# Nanobody swaps against the carrier domain of linear gramicidin synthase subunit C

The target was the carrier domain of linear gramicidin synthase subunit C from Brevibacillus parabrevis.

Target sequence: APRTPTEEMVANIWAQLLSVEKIGVHDDFFERGGHSLLATQAISRLRQAFGVELPLRMLFDHPTTAAISTQIASLL

Starting nanobody, numbered sequentially along the chain: ELQLVESGGGLVQAGGSLTVSCAASGDLSGIFFMGWSRQAPGKERELVAEINSSATPFYADTVKGRFTISRDNAKNTLYLQMNSLKPEDTAMYYCAAFQDGGYGTYRHWGQGTQVTVSG

All structures and changes in binding were computed by a model that judged predicted interfaces; none was measured.

## Phe58 to Thr and Arg107 to Gly

In the starting binder, Phe58 in CDR2 lay against target His35, and Arg107 in CDR3 hydrogen-bonded to target Ser36. Swapping them for Thr and Gly was expected to reduce affinity, so the starting design remained the running best. The candidate could not be placed reliably on the target. Losing the ring, the hydrogen bond or both may have been responsible.

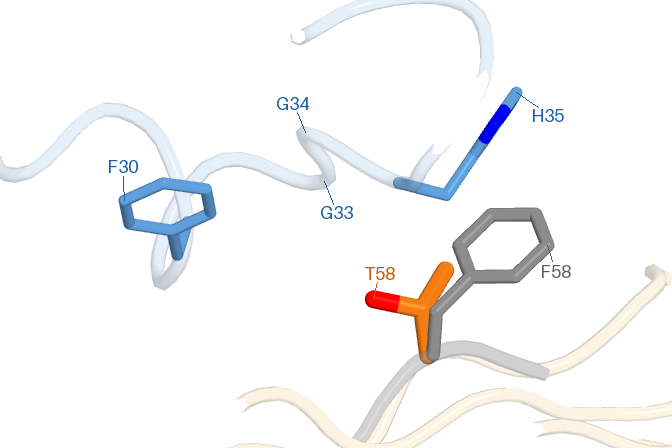
Phe58 to Thr, laid onto the earlier design's pose, with the old side chain gray, the new one orange, and target Phe30, Gly33, Gly34 and His35 blue. Throughout, dashed lines are the polar contacts of just the one model drawn; some don't hold up in repeat predictions, and the text doesn't count them.

## Phe32 to Asp, Phe98 to Leu and Arg107 to Gln

The binder's Phe32 in CDR1 touched target Leu56, Arg57 and Phe60. In CDR3, Phe98 met target Ser36 and Leu56, and Arg107 bonded to that serine. Predicted affinity fell with the three swaps, and they were dropped. No dependable pose emerged, though a charged Asp plausibly suited the largely hydrophobic patch poorly.

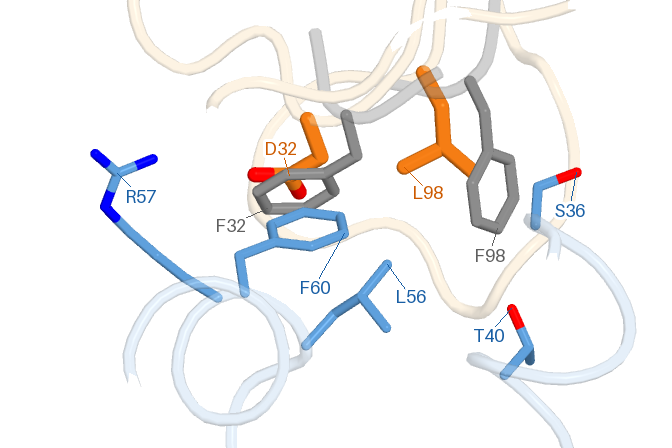
Phe32 to Asp and Phe98 to Leu, with target Ser36, Thr40, Leu56, Arg57 and Phe60.

## Ser53 to Ile, Phe58 to Tyr and Phe98 to Leu

Ser53 in CDR2 only grazed target Phe60, while binder Phe58 rested on target His35 and binder Phe98 on target Ser36 and Leu56. This candidate was predicted to boost binding greatly and became the running best.

Ile53 now sat against target Phe60, Tyr58 reached target Gly33 as well as His35, and Leu98 kept only the serine contact. The binder's unchanged Thr56 also gained target Glu31. Better hydrophobic cover of Phe60 may have helped, but no swap was tested alone.

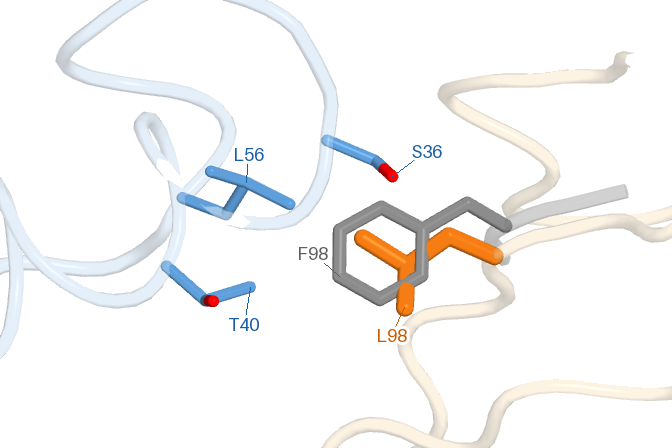
Phe98 to Leu, with target Ser36, Thr40 and Leu56.

## Gly30 to Asn and Tyr106 to Thr

Neither Gly30 in CDR1 nor Tyr106 in CDR3 had a consistent contact with the target. With Asn and Thr in their places, predicted affinity was about the same, and the running best stood. Asn30 merely brushed target Arg57 and Thr106 found no partner, which probably explained the lack of effect.

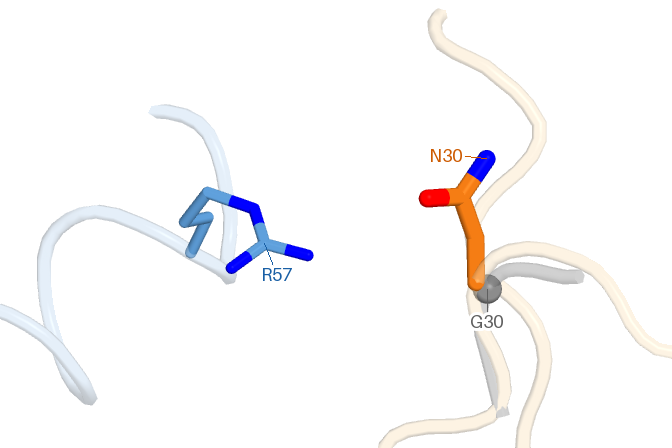
Gly30 to Asn, with target Arg57.

## Thr56 to Ile and Asp100 to Glu

Thr56 in CDR2 lay against target Phe30 and Glu31, while Asp100 in CDR3 scarcely reached target Leu56. The two swaps were expected to enhance affinity, and both were carried forward.

Ile56 kept the same partners. Glu100 settled against target Pro55 and Leu56 and hydrogen-bonded to the backbone of target Leu56 and Arg57. Its extra methylene probably brought the carboxylate within reach of the backbone amides, although the more hydrophobic Ile56 may also have contributed.

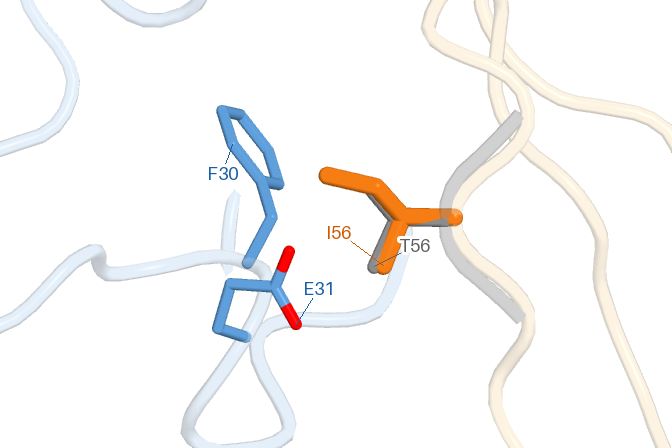
Thr56 to Ile, with target Phe30 and Glu31.

## Phe32 to Leu and Leu98 to Asp

In the running best, Phe32 covered target Leu56, Arg57 and Phe60, and binder Leu98 now touched target Thr40 as well as Ser36. Predicted affinity fell sharply for this candidate, which was set aside.

Leu32 lost target Arg57, and Asp98 made no lasting contact. Binder Glu100 shifted onto target Arg57 and away from Pro55 and Leu56, giving up its bond to the Leu56 backbone. A likely cause was the cost of putting an unpartnered charge where a hydrophobic side chain had been.

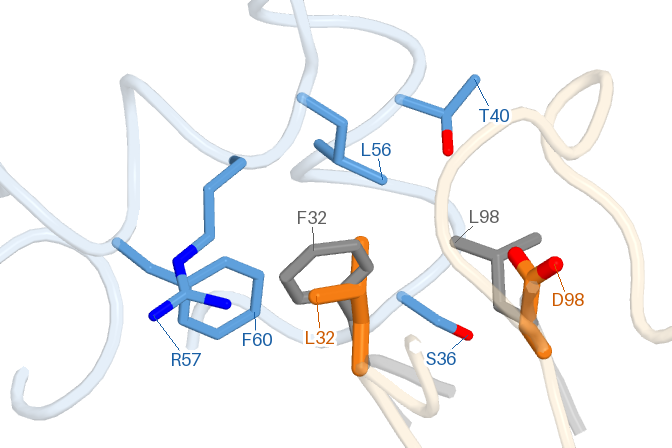
Phe32 to Leu and Leu98 to Asp, with target Ser36, Thr40, Leu56, Arg57 and Phe60.

## Ser54 to Arg and Tyr103 to Leu

Ser54 in CDR2 made only glancing contact with target Phe60, and Tyr103 in CDR3 had no regular partner. The swaps left predicted binding essentially unchanged and were not kept.

Arg54 formed a salt bridge with target Asp28 and leaned on Phe60, and binder Leu98 gained target Leu56. Leu103 stayed unengaged. The added contacts brought no evident benefit, perhaps because the salt bridge only repaid the cost of ordering and desolvating the arginine.

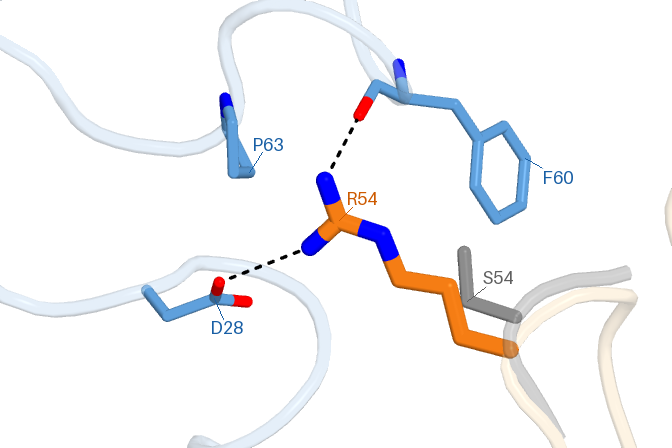
Ser54 to Arg, with target Asp28, Phe60 and Pro63.

## Phe32 to Leu and Arg107 to Thr

These swaps replaced the binder's ring over target Leu56, Arg57 and Phe60, and the arginine bonded to target Ser36. They were predicted to diminish binding, so the running best was retained.

Leu32 no longer reached target Arg57, Thr107 did not engage the target, and binder Glu100 lost its hold on target Pro55 and Leu56. The missing Ser36 bond and the loosened CDR3 were both plausible causes.

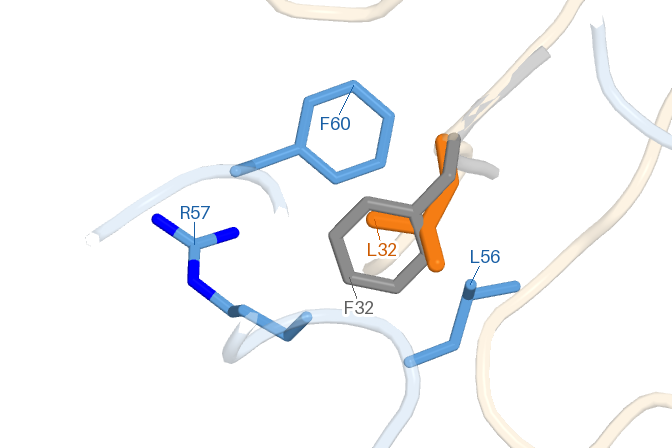
Phe32 to Leu, with target Leu56, Arg57 and Phe60.

## Tyr103 to Leu and Gly104 to Thr

Neither of these CDR3 neighbours had been in steady contact with the target. Predicted affinity rose when they became Leu and Thr, making this candidate the running best.

Leu103 lay against target Glu53 and Pro55, and its backbone hydrogen-bonded to target Arg47. Binder Glu100 gained a salt bridge with target Arg57, and binder Thr105 met target Leu56. Thr104 had no stable contact itself. Since Leu103 had stayed unengaged in the earlier candidate that kept Gly104, the less flexible Thr may have shaped the loop to fit.

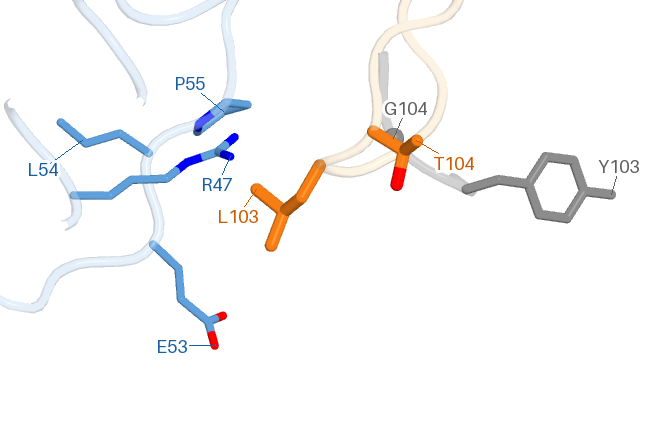
Tyr103 to Leu and Gly104 to Thr, with the old binder laid onto the new pose beside target Arg47, Glu53, Leu54 and Pro55.

## Ile56 to Pro and Glu100 to Gln

Binder Ile56 touched target Phe30 and Glu31. Binder Glu100 held the target's Pro55 to Arg57 stretch through packing, backbone hydrogen bonds and the salt bridge. The pair of swaps was expected to reduce affinity severely and was discarded.

The pose was too uncertain to read contacts from. Proline may have distorted CDR2, and neutral Gln could not have kept a salt bridge.

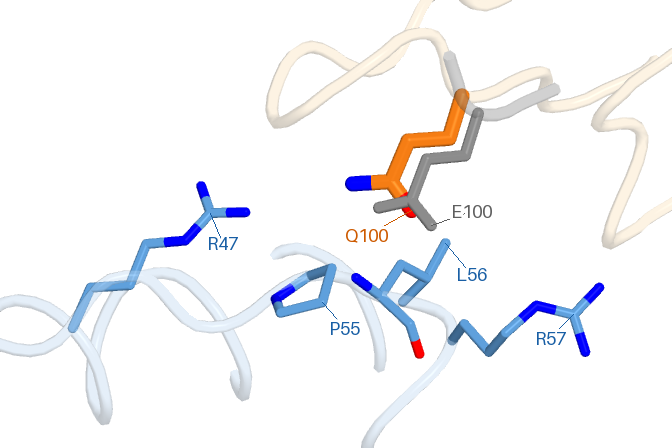
Glu100 to Gln, with target Arg47, Pro55, Leu56 and Arg57.

## Phe33 to Ile, Ile56 to Leu and Leu98 to Val

Phe33 in CDR1 nestled among target Phe30, His35, Ser36, Ala39 and Phe60. Binder Ile56 met target Phe30 and Glu31, and binder Leu98 met target Ser36 and Thr40. A steep fall in predicted affinity followed the swaps, leaving the running best in place.

The model found no convincing placement. All three residues stayed hydrophobic, so shape probably mattered, with the lost Phe33 ring a reasonable but unproven suspect.

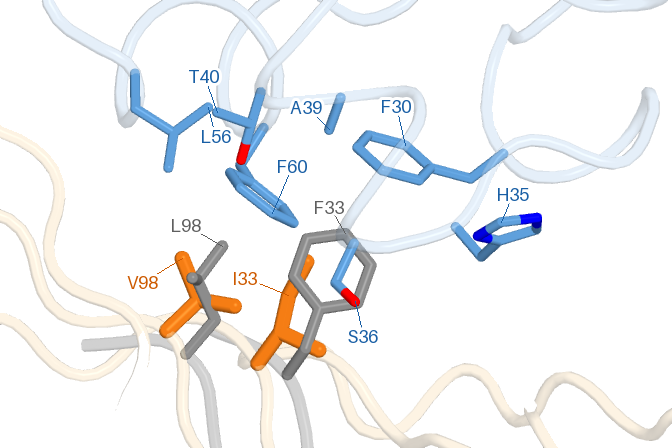
Phe33 to Ile and Leu98 to Val, with target residues including Phe30, His35, Ser36, Ala39, Thr40 and Phe60.

## Phe32 to Leu and Ile56 to Val

This candidate trimmed binder Phe32, over target Leu56, Arg57 and Phe60, and binder Ile56, beside target Phe30 and Glu31. Predicted affinity held roughly level, and the running best did not change.

Both smaller residues kept those partners, although binder Leu98 lost target Thr40. The two positions appeared to tolerate somewhat smaller hydrophobic side chains in this background.

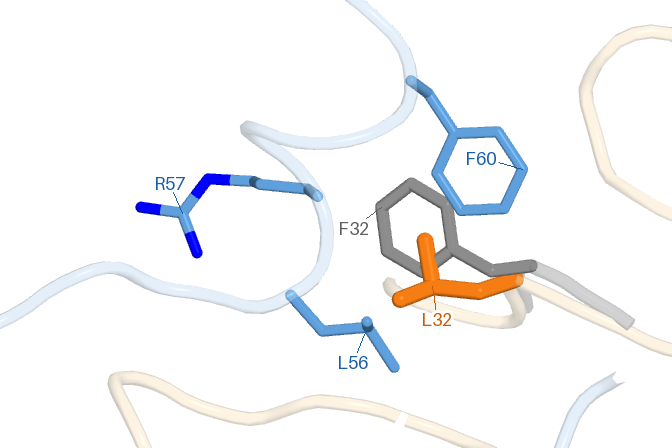
Phe32 to Leu, beside target Leu56, Arg57 and Phe60.

## Phe32 to Leu, Tyr58 to Asn and Arg107 to Thr

Before these swaps, binder Phe32 covered target Leu56, Arg57 and Phe60, binder Tyr58 lay on target His35, and binder Arg107 bonded to target Ser36. The candidate was predicted to diminish binding greatly and was not adopted.

Leu32 and Asn58 kept their partners, but Thr107 had none. The binder's Phe33, framework Leu47 and Leu98 lost target Phe30, His35 and Ser36, respectively, suggesting a general loosening around His35.

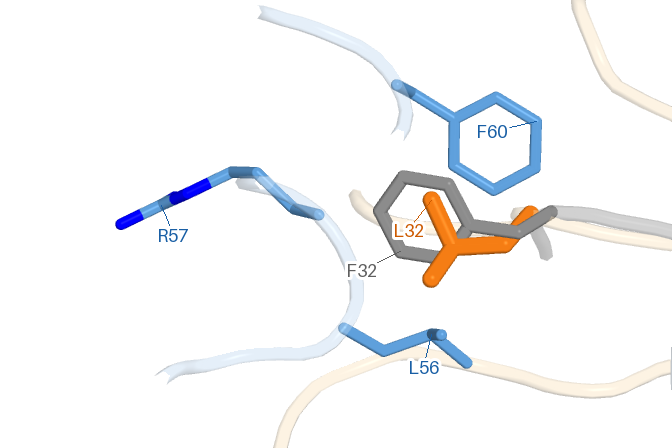
Phe32 to Leu, shown with target Leu56, Arg57 and Phe60.

## Ile53 to Trp and Ser54 to Trp

In CDR2, Ile53 rested on target Phe60 and Ser54 just skimmed it. Tryptophan at both positions was expected to reduce affinity, and neither swap was kept.

Both rings touched target Phe60, and Trp54 hydrogen-bonded to its backbone. These contacts did not explain the decline, though crowding was a possibility.

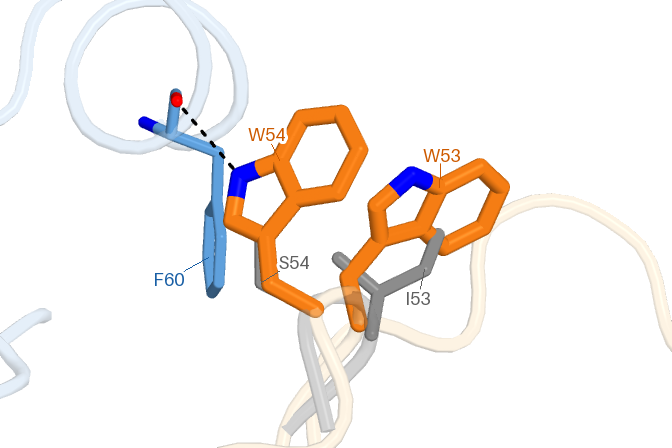
Ile53 to Trp and Ser54 to Trp, with target Phe60.

## Ile53 to Leu, Leu98 to Lys and Leu103 to Asn

Binder Ile53 touched target Phe60, and binder Leu98 touched target Ser36 and Thr40. Binder Leu103 engaged target Arg47, Glu53 and Pro55. With all three replaced, predicted affinity fell a long way, and the running best stood.

No trustworthy pose was obtained. As with Asp earlier, a charge at binder position 98 may have been costly, but the other swaps could have shared the blame.

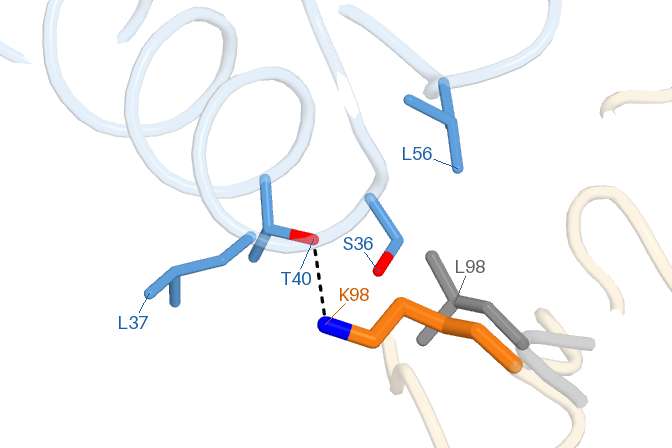
Leu98 to Lys, with target Ser36, Leu37, Thr40 and Leu56.

## Ile56 to Trp and Tyr58 to Ser

Ile56 in CDR2 sat against target Phe30 and Glu31, and nearby binder Tyr58 against target His35. These swaps were predicted to diminish binding markedly and were dropped.

Trp56 kept both partners, but Ser58 hardly reached the histidine. Binder Leu47 lost target His35, binder Leu98 lost target Ser36, and the Glu100 salt bridge disappeared. Removing the ring at 58 probably unsettled the interface, perhaps compounded by bulk at 56.

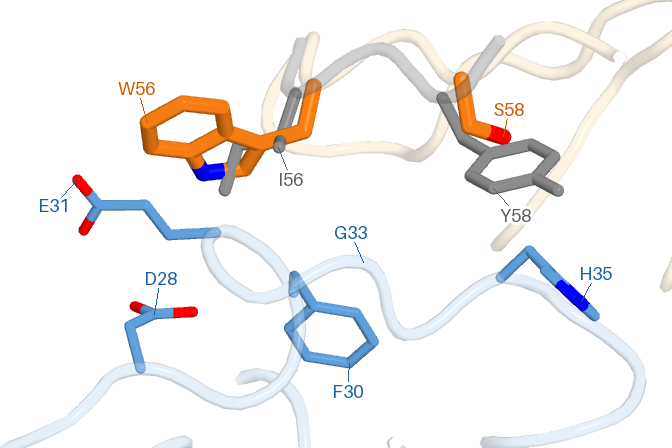
Ile56 to Trp and Tyr58 to Ser, with target Asp28, Phe30, Glu31, Gly33 and His35.

## Phe32 to Leu and Tyr58 to Asn

Here the binder gave up the Phe32 ring on target Leu56, Arg57 and Phe60 and the Tyr58 ring on target His35. The candidate was expected to reduce affinity greatly and was rejected.

Leu32 and Asn58 kept those contacts, and binder Glu100 and Thr104 gained packing with target Arg57 and Thr40. However, binder Phe33, Leu47 and Leu98 again lost target Phe30, His35 and Ser36. Because Leu32 had been tolerated alongside Val56, Tyr58 to Asn was the likelier cause.

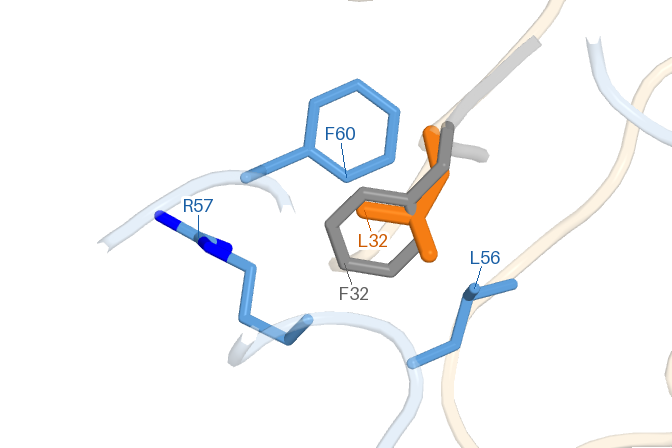
Phe32 to Leu, next to target Leu56, Arg57 and Phe60.

## The overall best design

The best design came from the Tyr103 to Leu and Gly104 to Thr candidate. It also carried Ser53 to Ile, Thr56 to Ile, Phe58 to Tyr, Phe98 to Leu and Asp100 to Glu. Its predicted affinity was far above that of the start, and its interface was modelled with confidence.

Final sequence: ELQLVESGGGLVQAGGSLTVSCAASGDLSGIFFMGWSRQAPGKERELVAEINISAIPYYADTVKGRFTISRDNAKNTLYLQMNSLKPEDTAMYYCAALQEGGLTTYRHWGQGTQVTVSG

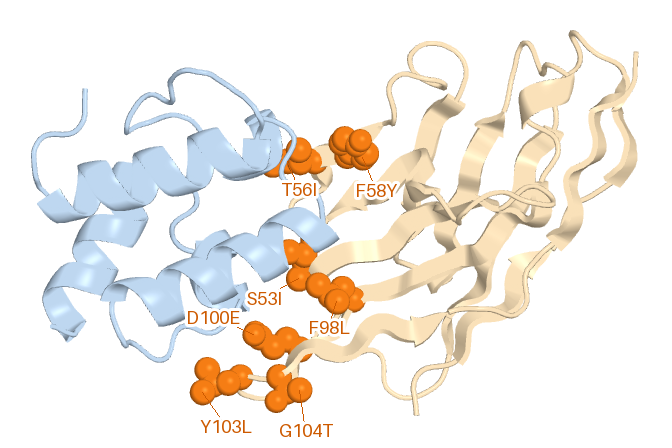
The whole final complex, with the target pale blue, the binder pale orange and the side chains that differ from the start as orange spheres.

## What the target wanted from a binder

The predictions favored hydrophobic cover for target Phe30, Leu56 and Phe60, supplied by binder Phe32, Phe33, Ile53 and Ile56, with Leu32 and Val56 tolerated together. At target His35, they favored an aromatic ring at binder position 58, alongside framework Leu47. Target Ser36 took hydrogen bonds from binder Arg107 and Glu50, the latter never varied, with an uncharged Leu98 beside it.

Along target Pro55 to Arg57, the preferred CDR3 offered the reach and negative charge of Glu100, together with Leu103 and Thr104.

The predictions argued against charges at binder positions 32 and 98, small polar residues at 58, proline at 56, paired tryptophans at 53 and 54, and the loss of Phe33, Glu100 or Arg107. Every candidate combined swaps, so these were inferences, best supported for keeping a ring at 58 and avoiding charge at 98.